# Sequence changes in a minibinder against PolX

The target was DNA polymerase/3'-5' exonuclease PolX from Verrucomicrobiota, possibly a single domain of it.

Target sequence: MMEKNDIASVLDEIATFMELTGENPFKIRAYSAGARILENMTEDLGEVIASGKLADIPGLGEALVDKITTLRRDGVLPFHQKLKASIPAGLLEVMQIPGSARRRSARSGRSSPSRISRN

Starting binder sequence: DSPEEAALAAMSPEELAEAAEAARDYLNYLLSLVRQGEDTPEMRRLVRRTARLYREIRRRLEQQ

Predicted structure:
């Protein structure tokens, strides 16, 4: 089962991928908000899901509740995997987005000037 | 605002419906933060802007 903060990281990554692919900006904001909700949640996520109360939290609509539940249960979300596959791998590395190729784990874009360099 | 307004103008009815739901969820989240004490000028501007955008999306959905 995926931990709450790891689920939040996946939601942030989805929001980033949505932004890169020109998705609906309102959905992008909703996913980012979902990440913040999970990070700040003091309740046990497993208990909230089991009691059916996740949908009662302001900011969590049906789509996010379903995706959070799936990530908690399965540790992987097909929607997320498909979206990630649509992003060129080189772009993922340059941005050093959470969920990039595991062995690289470097971080992106500190205060470096422009990284327009070499592609 | 230009980016949001441009996005709305390009949306299909299905996309507008999704945007309405997402905007409502986000607005509820922001309002919950305000109720919890995050009541800054920046947050108030964001709430008002989000509410305005939500109403605009609904108007486009309801117009025929």
């Amino acid at each position: 089962m995926m931990e709450k903060n790891d689920i939040a990281s996946v939601l942030d990554e989805i929001a980033t991928f949505m932004e890169l692919t020109g998705e609906n900006p309102f959905k992008i904001r909703a996913y980012s908000a979902g990440a913040r909700i999970l990070e700040n949640m003091t309740e046990d996520l497993g208990e909230v899901i089991a009691s059916g109360k996740l949908a009662d939290i302001p900011g969590l609509g049906e789509a996010l509740v379903d995706k959070i539940t799936t990530l908690r249960r399965d540790g992987v979300l097909p929607f997320h995997q498909k979206l990630k596959a649509s992003i060129p791998a080189g772009l993922l590395e340059v941005m050093q987005i959470p969920g990039s190729a595991r062995r690289r784990s470097a971080r992106s874009g500190r205060s470096s000037p422009s990284r327009i360099s070499r592609n | 605002d230009s980016p949001e307004e441009a996005a709305l103008a390009a949306m299909s009815p299905e996309e507008l419906a999704e945007a309405a739901e997402a905007a409502r969820d986000y607005l509820n989240y922001l309002l919950s933060l305000v109720r919890q004490g995050e009541d800054t000028p920046e947050m108030r501007r964001l709430v008002r802007r989000t509410a305005r955008l939500y109403r605009e999306i609904r108007r486009r959905l309801e117009q025929q």

All structures and outcomes described here were computed, not measured in an assay.

## Contacts around the target's F26 and R29

The first mutant changed the binder at A7R and Y26F, and its modelled interaction was far weaker than that of the parent sequence, the best design so far. In the parent, A7 in helix 1 had grazed the target's P25, while Y26 in helix 2 lay against the target's R29 and A33. The mutant could not be placed reliably on the target, so neither the bulky new charge nor the missing hydroxyl could be singled out.

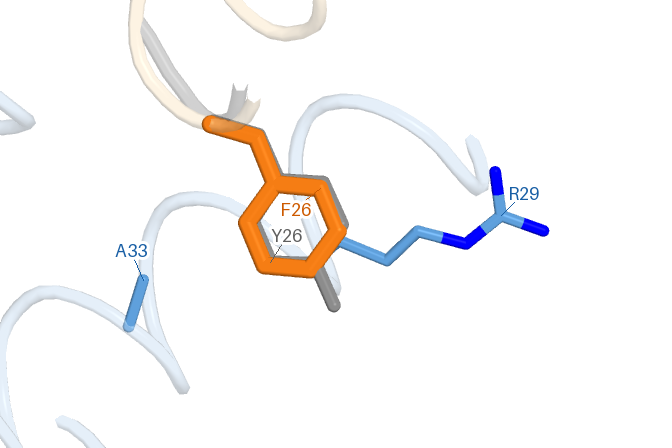
Y26F beside the target's R29 and A33, with the mutant laid onto the parent's pose (old side chain gray, new one orange, target residues blue). In every panel, a dashed line is a polar contact in that particular model; only those that persist from model to model count as bonds in the text.

Pairing E4Q with I57L also weakened the modelled interaction greatly. The binder's E4, in helix 1, had rested on the target's F26 and R29 and formed a salt bridge with the latter, and I57 in helix 3 had also touched F26. Glutamine lacks the charge for that bridge, and leucine branches differently from isoleucine. Either might have mattered, but no dependable pose emerged.

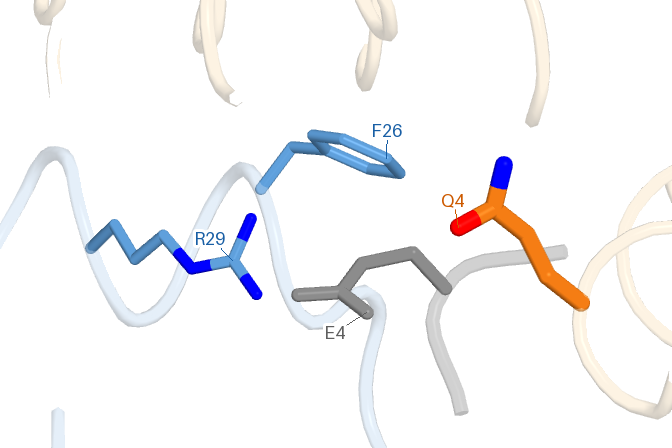
E4Q near the target's F26 and R29, with the mutant laid onto the parent's pose.

With E4Q and E15N together, the modelled interaction was again much weaker. The binder's E15, in helix 2, had made a backbone hydrogen bond to the target's N24, and the new arrangement was too uncertain to show whether it survived. Two poor results with E4Q hinted that the charge facing the target's R29 was useful, although neither tested it alone.

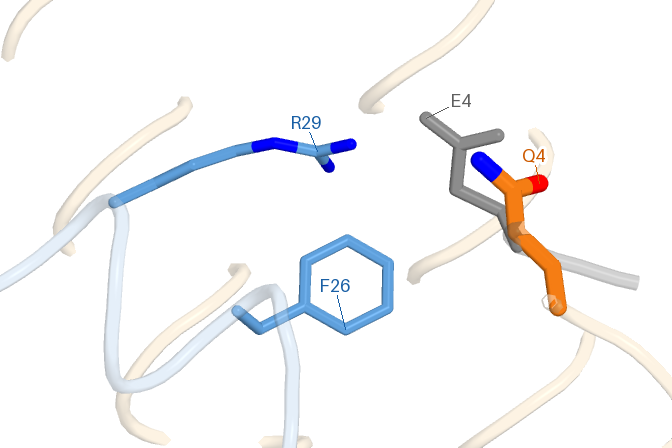
E4Q with the target's F26 and R29.

A mutant carrying E15N, A23I and D25E, all in helix 2, had a far weaker modelled interaction. Besides E15's bond to the target's N24, the parent had A23 at the edge of the target's F26 and D25 against its G59. Larger side chains at binder positions 23 and 25 may have crowded the interface, but without a credible pose this remained conjecture.

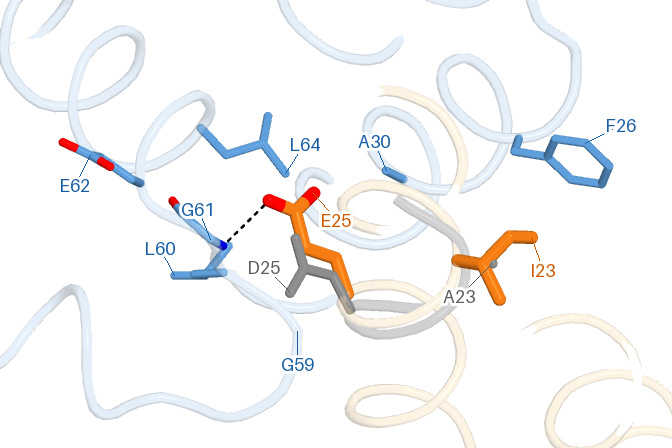
D25E and A23I with the target's F26, A30, G59 to E62 and L64.

The changes S32A and I57R made the modelled interaction much weaker. The binder's A32, in helix 2, still met the target's P58, and R57 still met its F26. However, the target's F26 gained contacts with the binder's A23, Y26 and T50 while losing E4 and L8, and the salt bridge from E4 to the target's R29 disappeared. A long, charged arginine may have shifted the ring's surroundings at the expense of helix 1.

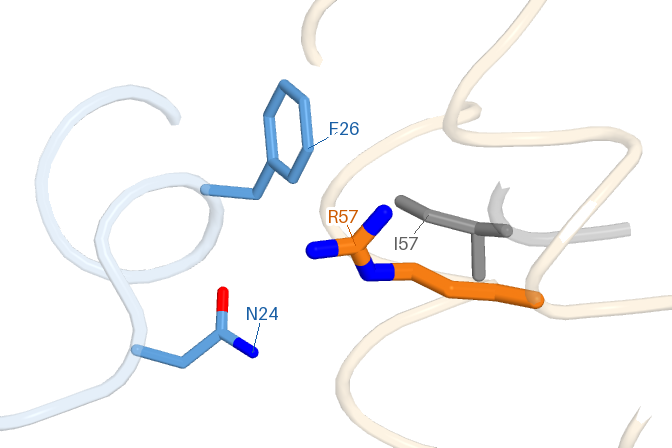
I57R with the target's N24 and F26.

Combining L8Q with Y26F likewise gave a far weaker modelled interaction. The binder's L8, in helix 1, had offered a nonpolar surface to the target's F26, which glutamine would supply less well, and Y26 had covered the target's R29 and A33. The mutant's placement was unresolved, leaving the share of each change unknown.

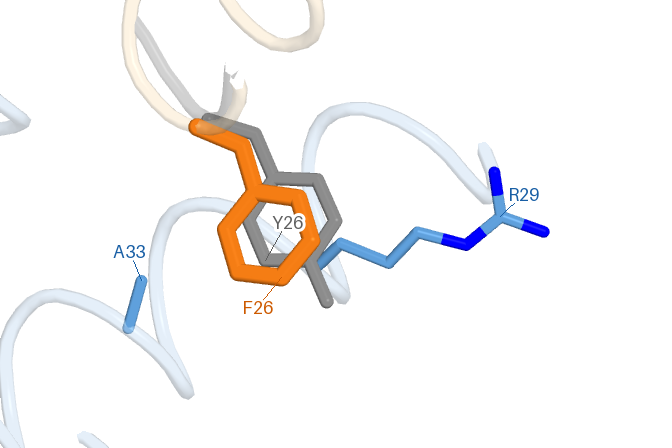
Y26F near the target's R29 and A33, with the mutant laid onto the parent's pose.

E4Y alone weakened the modelled interaction severely. Tyrosine could not reproduce the glutamate's salt bridge with the target's R29, and it added a bulky ring beside the target's F26. No reliable pose was found, but this single change supported the inference that binder position 4 suited an acidic side chain. The starting design remained the parent sequence.

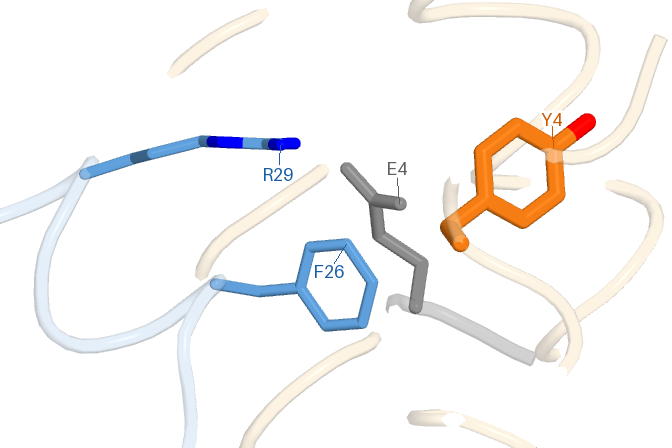
E4Y with the target's F26 and R29.

With L53N, in helix 3, the modelled interaction became far stronger. Asparagine touched the target's F26, as leucine had. The target's N24 gained a contact with M11 in the binder's loop and lost its backbone hydrogen bond with E15. These small shifts did not explain so large an effect, though a polar side chain may have suited this edge of the ring better than leucine. The mutant became the parent sequence.

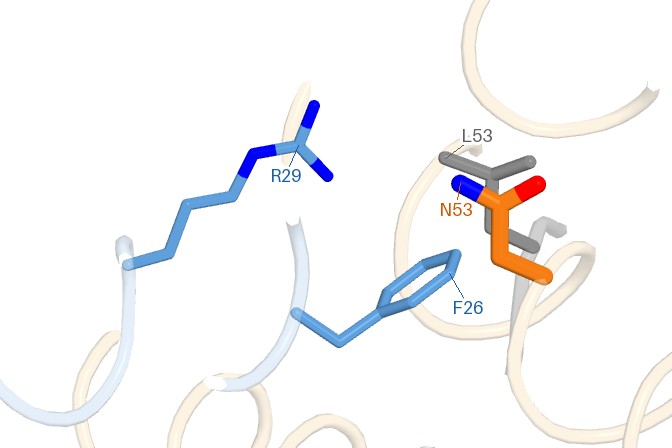
L53N with the target's F26 and R29.

## Helix 2 and its neighbours, from the target's F26 to P58

On this parent, A23M and S32G produced a much weaker modelled interaction. The binder's A23 had by now settled against the target's F26, and S32 lay on its P58. Methionine would demand more room, as isoleucine would have earlier, while glycine removes a side chain and tends to destabilize a helix. No convincing pose was available to distinguish these explanations.

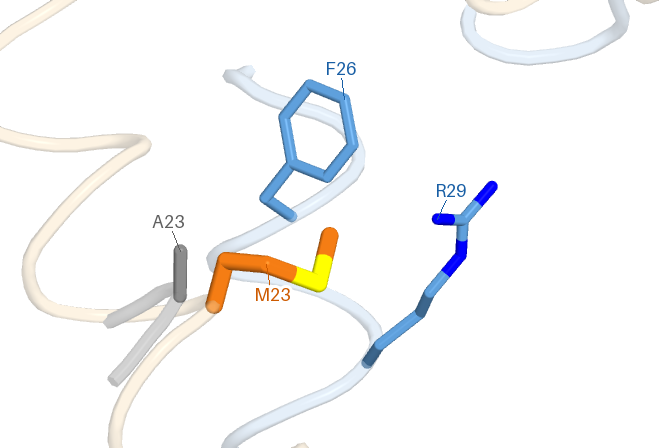
A23M with the target's F26 and R29.

The triple change Y26F, S32A and N53D left the modelled interaction about the same. Each position kept its target partners: 26 with R29 and A33, 32 with P58, and 53 with F26. In helix 1, E4 no longer lay against the target's F26 and R29, nor A7 against its P25. The hydroxyl of the binder's Y26 thus seemed dispensable in this background, and position 53 accepted another small polar residue. The parent sequence was retained.

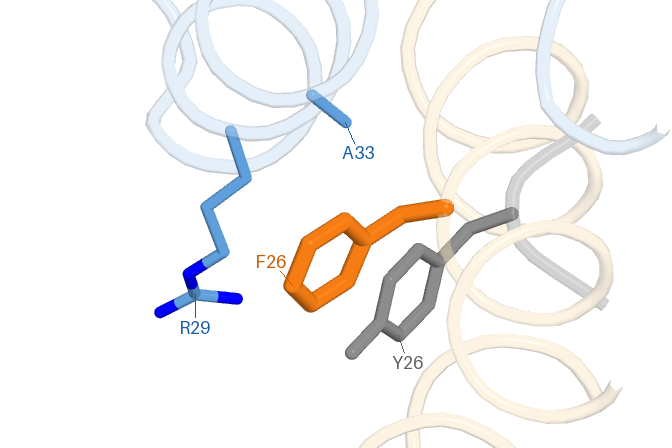
Y26F with the target's R29 and A33.

For E4D with S12N, the modelled interaction was stronger. The shorter D4 kept both the contact with the target's F26 and the salt bridge to its R29, though it no longer lay along the arginine. The binder's loop position 12 had no steady target contact before or after. A close approach of like charges, the binder's E18 and the target's E23, also disappeared. The result fitted a preference for an acid at position 4, but neither change was tested alone, and both entered the parent sequence.

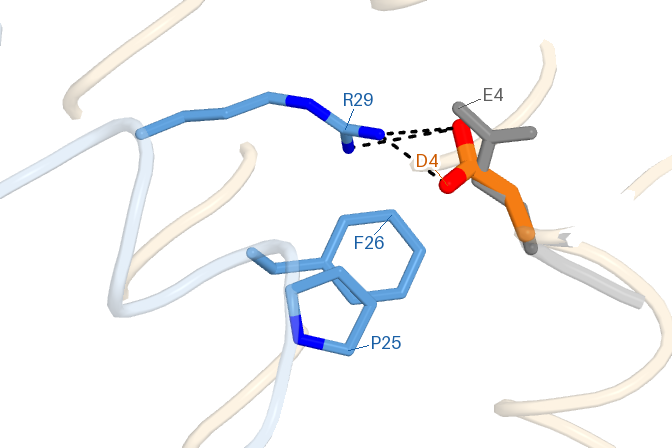
E4D with the target's P25, F26 and R29.

Introduced by itself, S32A made no appreciable difference to the modelled interaction and was not kept. Alanine rested on the target's P58 as serine had, suggesting that the contact did not need a hydroxyl. In hindsight, this made I57R the likelier cause of the earlier loss with S32A, although the parent had since changed.

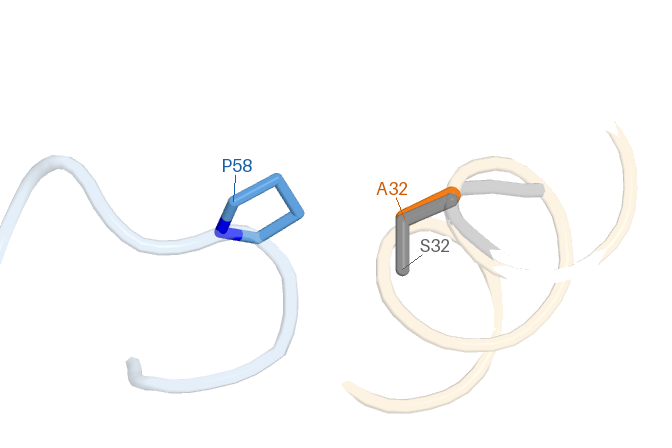
S32A with the target's P58.

The modelled interaction also held roughly steady with S2T and A22G. Binder position 2, in a loop, made no lasting contact with either side chain. In helix 2, A22 had pressed against the target's F26 and K27, whereas glycine only brushed these and A30. The binder's E15 regained its backbone hydrogen bond to the target's N24, and E18 came against the target's K27 but also near the like charge of its E23. Gains and losses may have balanced, and the parent sequence stayed unchanged.

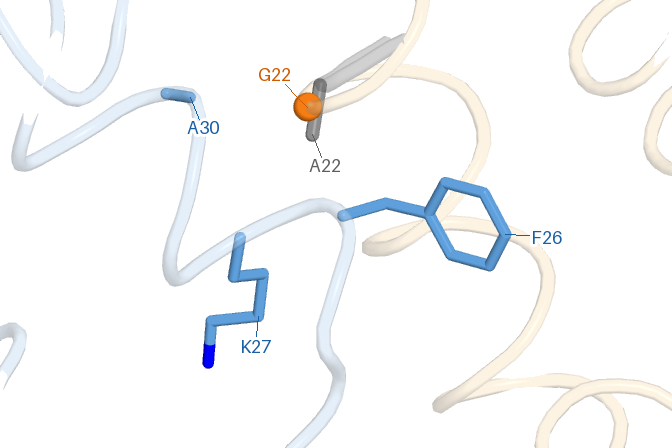
A22G with the target's F26, K27 and A30.

Together, A7I, D25S and N28Q weakened the modelled interaction sharply. All three binder positions kept their target partners: I7 with P25, S25 with G59, and Q28, in helix 2, with P58. S25 even added a hydrogen bond to the backbone of the target's G61. The contacts did not account for the loss, in which extra bulk at 7 or 28, or the missing charge at 25, could have played a part.

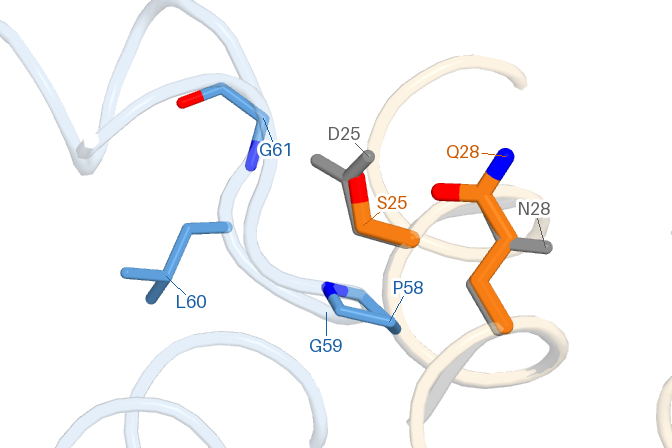
D25S and N28Q with the target's P58, G59, L60 and G61, with the old binder laid onto the new pose.

## The binder's three helices at the target's F26

The combination of A6R, L8I and A22G strengthened the modelled interaction. In helix 1, position 6 had no steady target contact with either side chain, and I8 preserved leucine's nonpolar contact with the target's F26. G22 again only skimmed the target's F26, K27 and A30. As before, E15 bonded to the target's N24 and E18 approached its K27 and E23, while M11 left N24. Since A22G had brought no gain alongside S2T, the helix 1 changes may have contributed, but none was isolated. All three were carried into the parent sequence.

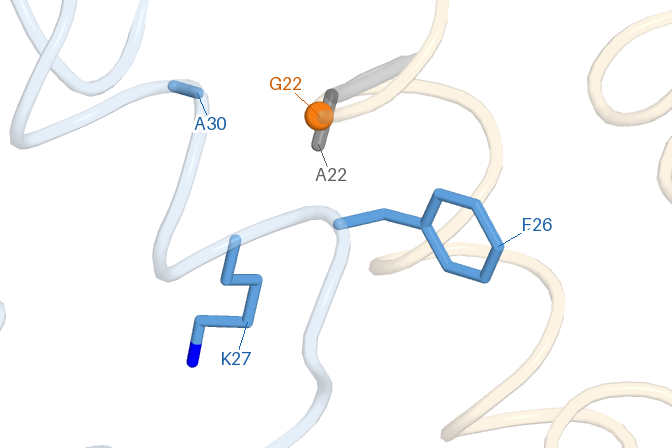
A22G with the target's F26, K27 and A30.

With S32D and N53Q, the modelled interaction was essentially unchanged. The binder's D32 remained on the target's P58 and Q53 on its F26, although the binder's Y26 lost contact with the target's A33. Both positions appeared to tolerate more than one polar side chain, and neither change was adopted.

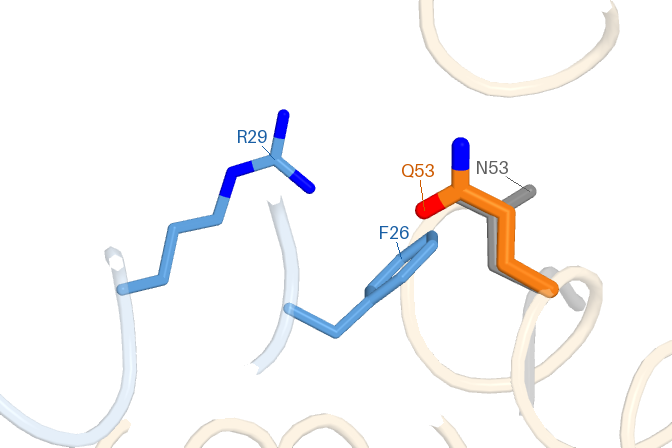
N53Q with the target's F26 and R29.

## The interface as a whole

The best design carried E4D, A6R, L8I, S12N, A22G and L53N. Its modelled interaction was far stronger than that of the starting design, and its interface was predicted with confidence.

Final binder sequence: DSPDERAIAAMNPEELAEAAEGARDYLNYLLSLVRQGEDTPEMRRLVRRTARNYREIRRRLEQQ

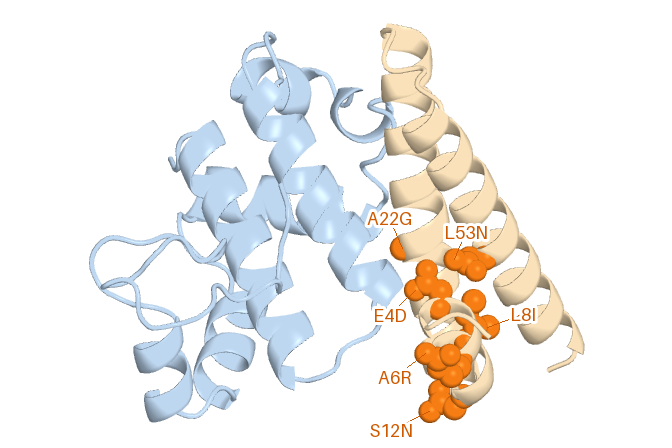
The whole final complex, with the target pale blue, the binder pale orange and the side chains that differ from the start as orange spheres.

The predictions favored a binder that surrounded the target's F26 with mostly nonpolar side chains: I8, M11, A19, a small A23 and I57. Binder position 53 was the exception, where asparagine clearly outperformed leucine, and aspartate or glutamine was tolerated in combination with other changes. They also favored an acid at position 4 to pair with the target's R29.

Along helix 2, the favored design had a backbone hydrogen bond from E15 to the target's N24 and a salt bridge from E18 to its K27. Aromatic residues at binder positions 26 and 29 covered the target's R29, A33 and I37. The binder's D25, N28 and S32 met the target's loop from P58 to G61, with D25 hydrogen bonded to the G61 backbone. Position 32 accepted serine, alanine or aspartate, and position 22 alanine or glycine.

The clearest things to avoid, on these predictions, were tyrosine at binder position 4 and a return to leucine at 53. Glutamine at 4 or 8, larger residues at 7, 23 or 28, asparagine at 15, replacements at 25 or 57 and glycine at 32 also warranted caution, although each had fared poorly only in the company of other changes.